# Substitutions in a minibinder against a Xanthomonas DUF7079 protein

A tryptophan set among arginines and leucines marks the mostly helical site on the target, a DUF7079 domain-containing protein from Xanthomonas.

Target sequence: MNDGDLAARREVWAALSELYLDDDVAARHAHITAVLAASPYAAETLRRMLLHDVHPRLAPNLLSVAGVWQGFDHAWLSAAILRGEGVQRWSAWRTRAYPREQWRLLLPRLLALRAQG

Starting 68-residue minibinder: MYDFPNRDYTLGEALDALEDVADGRYVVERALEQGRTLSPEELRYVRVSVEEAAFVVRRYLEQQAAAQ

Predicted structure:
């Protein structure tokens, strides 16, 4: 994986991680969509990055009382994804509806934004 | 061009592939609301979701039949 591709993946992972913050996630959709639309990845690849890279590692925050409000450690997240570490299978399975619901909201906006421009 | 991995798939992966096809509805709905046809990328997304589901679900069912 070259440096340009790694940088693009890191930006996507960071944007997708915002879906897991304990603040108003709906207010972040415009920003998240813009980052995804600007990325070089097909929408189905972006979906896989959400469902398979980000969700399995951040799912515990959906079940936590003391969640993350200021942002996740992007360096940790990226390193964990690249090493294939940090997957929380039970939490990911229990909360699997959430990333799918978010994807349903993001996908049409993302593709419409790309179509305009 | 689209080359889906020739490996065993889980039930969860098969169900996810089917949900991806169902989610394509929202892409079509938005285009209809806007009075436009699907863009090339929107069409690609819907088509790939159907192709992937056809491949993954068939492979899963063949695995299950072979295991019996």
């Amino acid at each position: 994986m070259n440096d340009g591709d790694l940088a693009a993946r890191r930006e996507v992972w960071a944007a997708l991680s915002e879906l897991y913050l304990d603040d108003d996630v709906a207010a972040r959709h415009a920003h998240i969509t813009a980052v995804l639309a600007a990325s070089p990845y097909a929408a189905e690849t972006l979906r896989r990055m959400l469902l398979h890279d980000v969700h399995p590692r951040l799912a515990p925050n959906l079940l936590s009382v003391a969640g993350v409000w200021q942002g996740f450690d992007h360096a940790w997240l990226s390193a964990a994804i690249l090493r294939g570490e940090g997957v929380q299978r039970w939490s990911a399975w229990r909360t699997r509806a959430y990333p799918r619901e978010q994807w349903r909201l993001l996908l049409p906006r993302l593709l419409a934004l790309r179509a305009q421009g | 061009m689209y080359d889906f991995p020739n490996r065993d798939y889980t039930l969860g992966e098969a169900l996810d592939a089917l949900e991806d096809v169902a989610d394509g509805r929202y892409v079509v709905e938005r285009a209809l609301e806007q009075g436009r046809t699907l863009s090339p990328e929107e069409l690609r997304y819907v088509r790939v979701s159907v192709e992937e589901a056809a491949f993954v679900v068939r492979r899963y069912l063949e695995q299950q039949a072979a295991a019996q």

All structures and effects on binding described here are computed predictions, not measurements. Each mutant of the binder is compared with the reference, the best design up to that point.

## The surface around target Trp103 and Arg104

Tyr45Ile is predicted to impair binding severely. Tyr45, in the binder's second helix, rests against target Ala43, Glu44, Leu107 and Leu111 and hydrogen-bonds to the site's tryptophan, Trp103. The mutant cannot be placed reliably, perhaps because isoleucine lacks both the ring's reach and its hydroxyl.

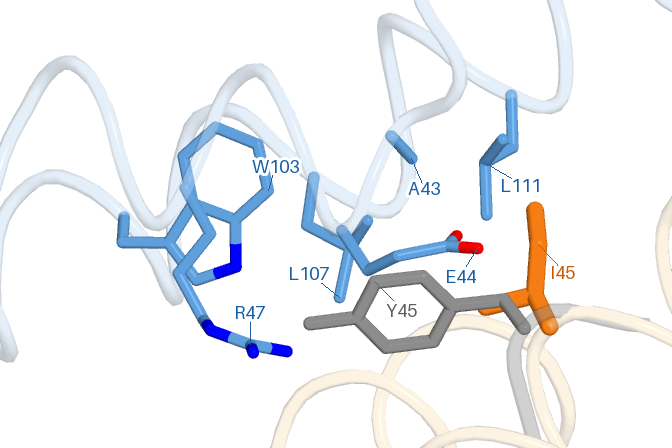
Tyr45Ile laid onto the reference pose near target Trp103 and Leu107, with the old side chain gray, the new one orange and target residues blue. In every panel, a dashed line is a polar contact in that particular model; some don't hold up in repeat predictions, and the text doesn't count them.

Asp20Asn improves predicted binding and becomes the reference. In the binder's first helix, Asp20 forms salt bridges with target Arg47 and Arg100, whereas asparagine stays against Arg47 and hydrogen-bonds to it. Binder Asp23 also loses its bridge to Arg100. A neutral amide may suit this spot, although the contacts do not explain the gain.

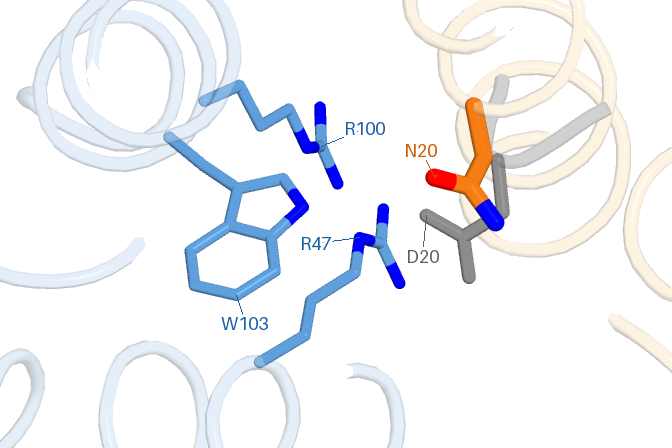
Asp20Asn with target Arg47, Arg100 and Trp103.

With Tyr26Asp, predicted binding is much stronger, and the substitution is kept. The tyrosine lies against target Arg104 and Pro108, while aspartate only grazes Arg104. Some other contacts are lost, but binder Asp16 and Asn20 gain hydrogen bonds to target Arg100, and binder Asp23 gains a salt bridge with target Arg47. Removing the ring may let the first helix settle into this polar network.

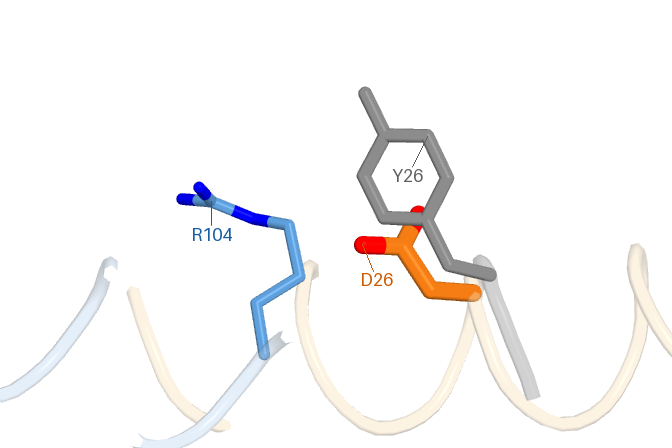
Tyr26Asp beside target Arg104, with the old binder laid onto the new pose.

## Along the target helix from Ala43 to His52

Together, Asn20Asp and Glu52Tyr reduce predicted binding. Binder position 20 trades hydrogen bonds for salt bridges with target Arg47 and Arg100, reversing a favorable substitution. Position 52 exchanges its salt bridge with target Arg48 for marginal contact with target His52. Either change could contribute.

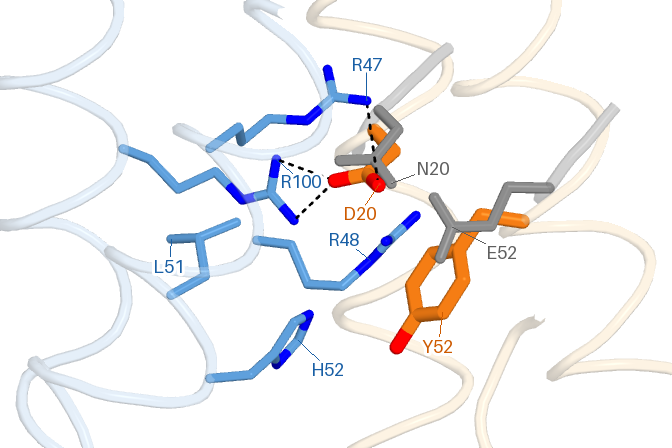
Asn20Asp and Glu52Tyr with target Arg47, Arg48, His52 and Arg100.

Arg44Tyr makes predicted binding much weaker. Both side chains touch target Glu44, but only arginine pairs with its negative charge. The first helix also loses its hydrogen bonds to target Arg100, so the cost may extend beyond the local salt bridge.

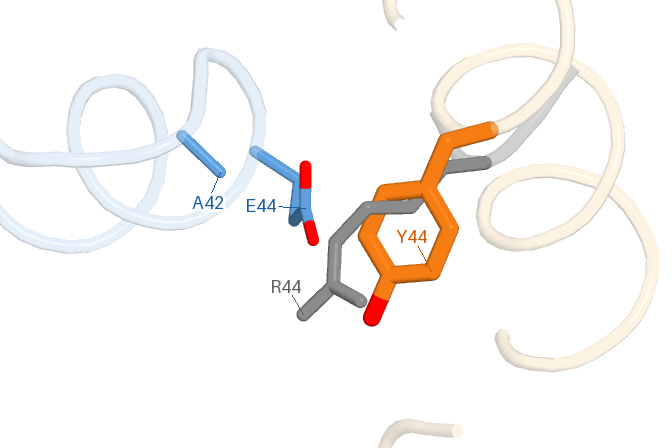
Arg44Tyr with target Ala42 and Glu44.

Tyr45His is predicted to be very harmful. In the current reference, binder Tyr45 hydrogen-bonds to both target Arg47 and Trp103. Histidine is aromatic and polar but probably too short to bridge them, and the mutant has no dependable docked position.

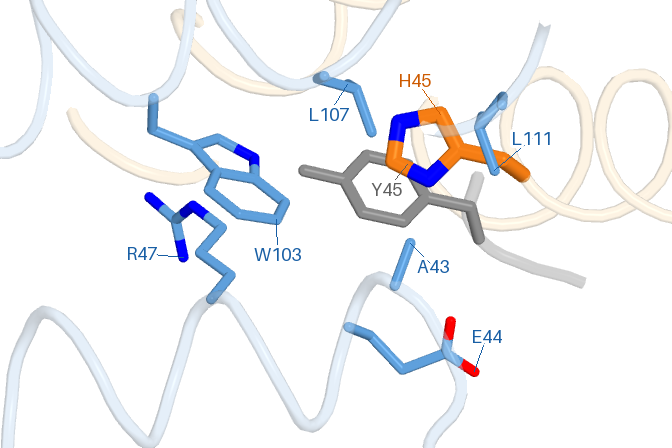
Tyr45His with target Arg47, Trp103 and Leu107.

Combining Arg30Trp with Val48Tyr greatly reduces predicted binding. Binder Trp30 keeps the contact with target Pro108 and reaches Arg109, while binder Tyr48 stays against target Glu44 and adds a hydrogen bond to Arg48. However, the first helix loses hydrogen bonds to target Arg100 and Trp103, which may outweigh these gains. This mutant alone cannot separate the two substitutions.

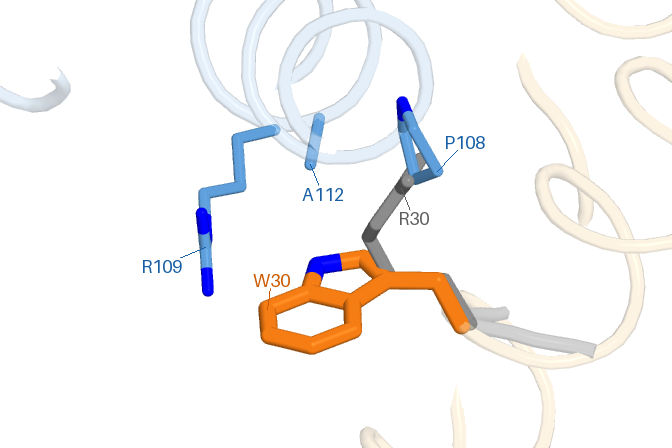
Arg30Trp near target Pro108, Arg109 and Ala112, with the old binder laid onto the new pose.

Val48Glu is predicted to impair binding sharply. Valine offers target Glu44 a small, neutral surface, whereas glutamate brings a like charge close to it, so repulsion is a likely cause. Binder Asp23 also loses its hydrogen bond to target Trp103.

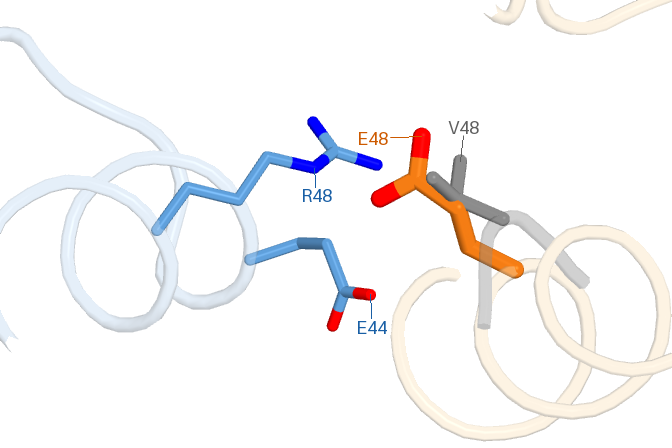
Val48Glu with target Glu44 and Arg48.

For Tyr45Trp, predicted binding is far weaker. The larger ring still contacts target Ala43, Glu44, Arg47 and Leu107 and leans on Trp103, but the hydrogen bonds to Arg47 and Trp103 disappear and the binder shifts. Aromatic bulk apparently cannot replace the geometry of tyrosine.

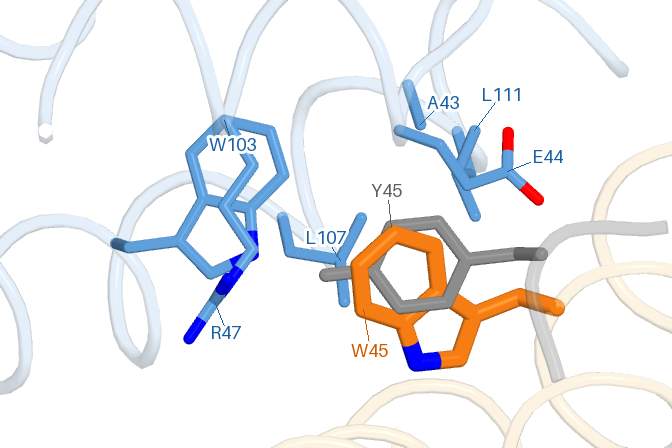
Tyr45Trp with target Glu44, Arg47, Trp103 and Leu107.

## The flanks of the interface

Glu41Met is predicted to be strongly harmful. Binder Glu41 lies against target Leu111 and forms a salt bridge with Arg114. Methionine touches that arginine without balancing its charge, which plausibly explains part of the loss. The first helix's hydrogen bonds to target Arg100 also disappear.

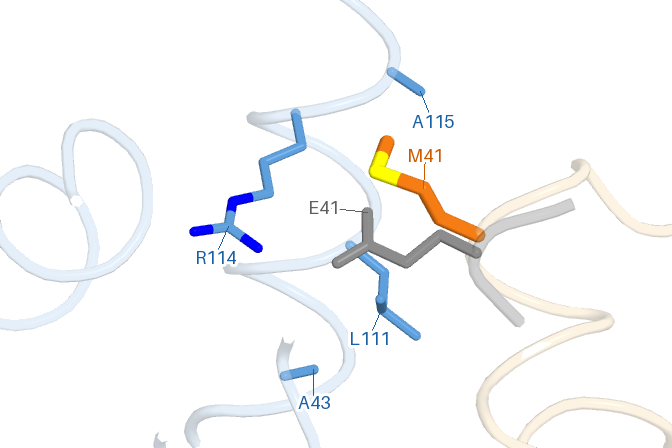
Glu41Met with target Ala43, Leu111, Arg114 and Ala115.

Gln64Glu leaves predicted binding essentially unchanged and is not carried forward. Near the far end of the binder's second helix, neither side chain makes lasting contact with the target, consistent with the added charge having little effect.

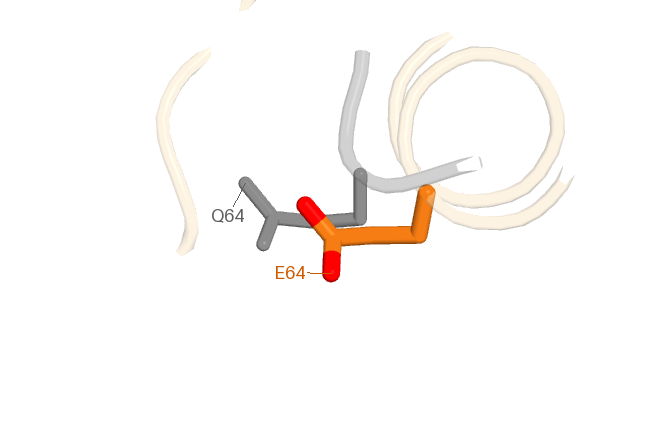
Gln64Glu, with no target residue close enough to be drawn.

When Asp26Glu accompanies Ser49Ile, predicted binding is greatly reduced. The longer Glu26 reaches target Arg104 and forms a salt bridge, while Ile49 replaces serine's hydrogen bond to target Arg47 with nonpolar contact. Binder Tyr45 also loses its bond to Arg47, as does binder Asp23 to target Trp103. Disruption around Arg47 is a plausible cause, but neither substitution is tested alone.

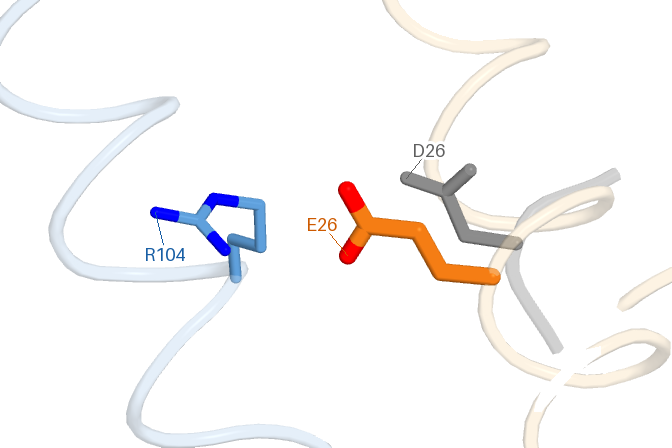
Asp26Glu beside target Arg104.

Val48Tyr on its own makes predicted binding much weaker. Like valine, the tyrosine touches target Glu44, and it adds a hydrogen bond to target Arg48. Yet the first helix loses its hydrogen bonds to target Arg100, and binder Asp23 its bridge to target Arg47, suggesting that the ring unsettles the fit. This substitution could account for the earlier result with Arg30Trp, whose own effect remains unknown.

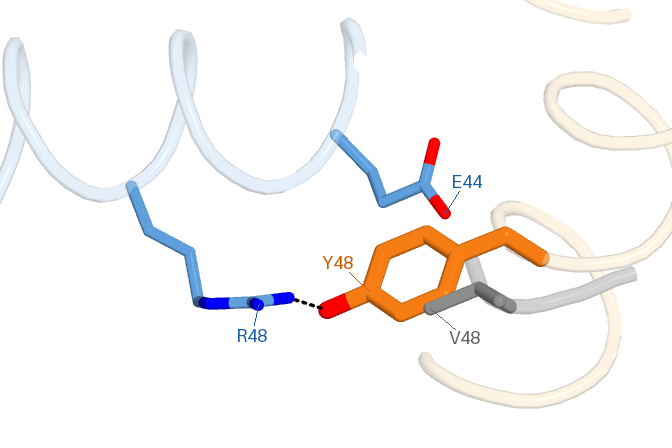
Val48Tyr with target Glu44 and Arg48.

The pair Ala17Lys and Ser39Thr is predicted to be helpful, and both enter the reference. Neither old residue contacts the target consistently. Lys17, in the binder's first helix, approaches the like charge of target Arg48, and Thr39, in its loop, just brushes target Ala115. These contacts do not explain the improvement, and neither substitution can be credited separately.

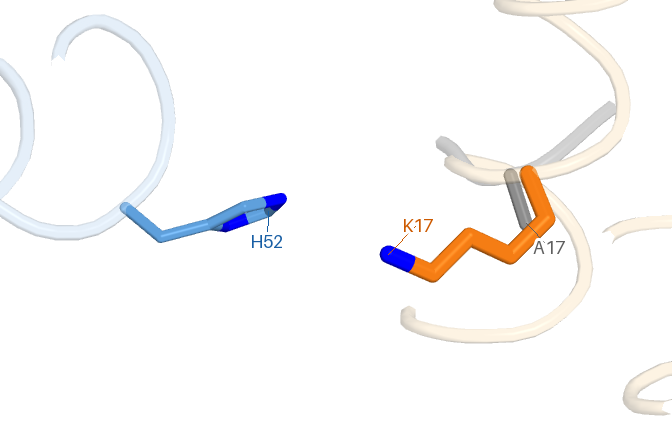
Ala17Lys with target His52.

## The patch at target Leu107 and Leu111

Glu42Phe is predicted to impair binding heavily. Glu42, in the binder's second helix, rests on target Leu111. Phenylalanine might seem a natural partner for leucine, but no reliable complex emerges, possibly because the rigid ring does not fit where the flexible glutamate does.

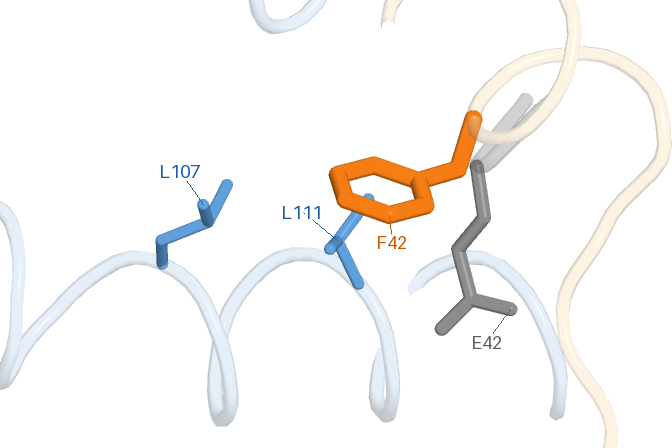
Glu42Phe laid onto the reference pose near target Leu107 and Leu111.

With Val27Glu, predicted binding is far weaker. Val27, in the binder's first helix, makes only light contact with target Leu107 and Leu111, yet the mutant's placement becomes uncertain. A longer, charged side chain is probably costly to bury beside these leucines.

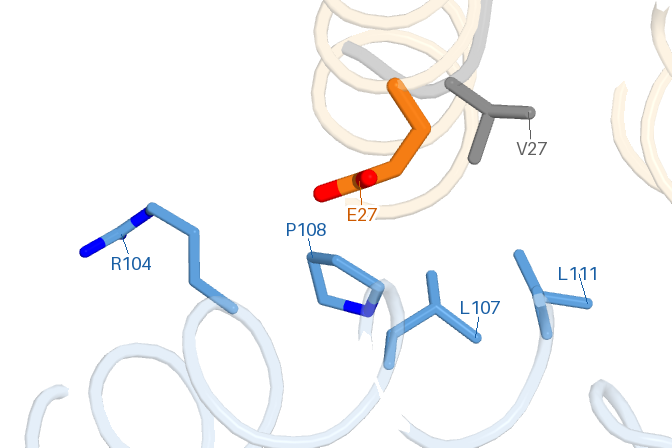
Val27Glu laid onto the reference pose near target Arg104, Leu107, Pro108 and Leu111.

Tyr45Asn greatly reduces predicted binding, and the mutant cannot be positioned with confidence. Asparagine can form hydrogen bonds, but it likely falls short of target Arg47 and Trp103 and cannot cover Ala43, Glu44 and Leu107 as the tyrosine ring does.

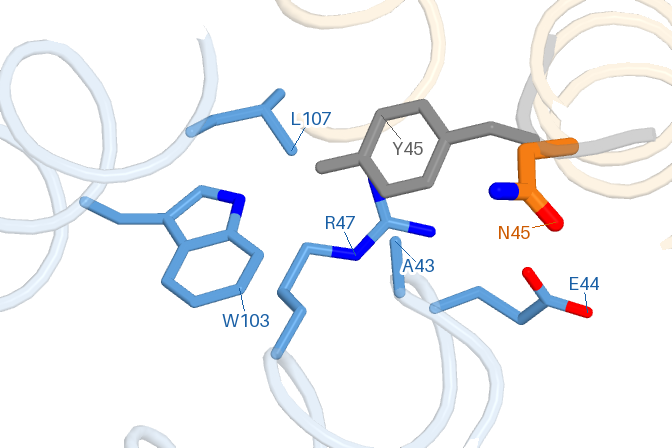
Tyr45Asn laid onto the reference pose near target Arg47, Trp103 and Leu107.

## The whole interface

The best design carries Ala17Lys, Asp20Asn, Tyr26Asp and Ser39Thr. Its modelled interface is confident, and its predicted binding is much stronger than that of the starting design.

Final sequence: MYDFPNRDYTLGEALDKLENVADGRDVVERALEQGRTLTPEELRYVRVSVEEAAFVVRRYLEQQAAAQ

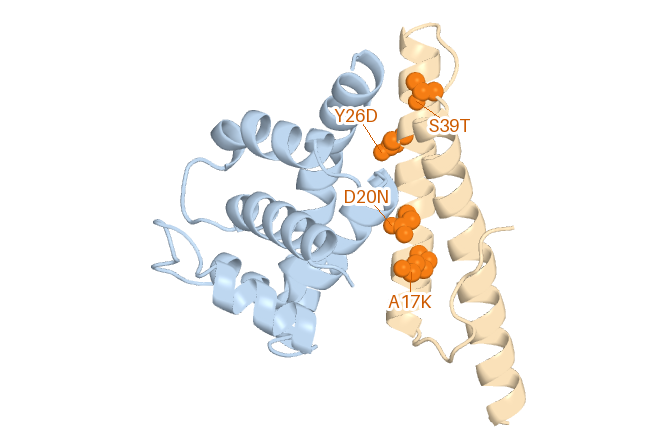
The final complex, with the target pale blue, the binder pale orange and the side chains that differ from the start as orange spheres.

The predictions favor a tyrosine at binder position 45, which combines packing with hydrogen bonds to target Arg47 and Trp103. Isoleucine, histidine, tryptophan and asparagine all fare much worse. Around it, the second helix matches the target's charges, with Glu41 facing target Arg114 and Arg44 facing target Glu44. Binder Glu52 and Ser49 engage target Arg48 and Arg47 respectively, although their value is inferred only from double mutants.

On the binder's first helix, the predictions favor neutral asparagine over aspartate at position 20 and short aspartate over tyrosine at position 26. These choices accompany a network joining binder Asp16, Asn20 and Asp23 to target Arg47, Arg100 and Trp103. Small, nonpolar valines suit binder positions 27 and 48.

The predictions disfavor negative charge at either valine position, bulky rings at 42 or 48, and loss of the charged partners at 41 and 44. An added local contact is not expected to help when it comes at the expense of the polar network.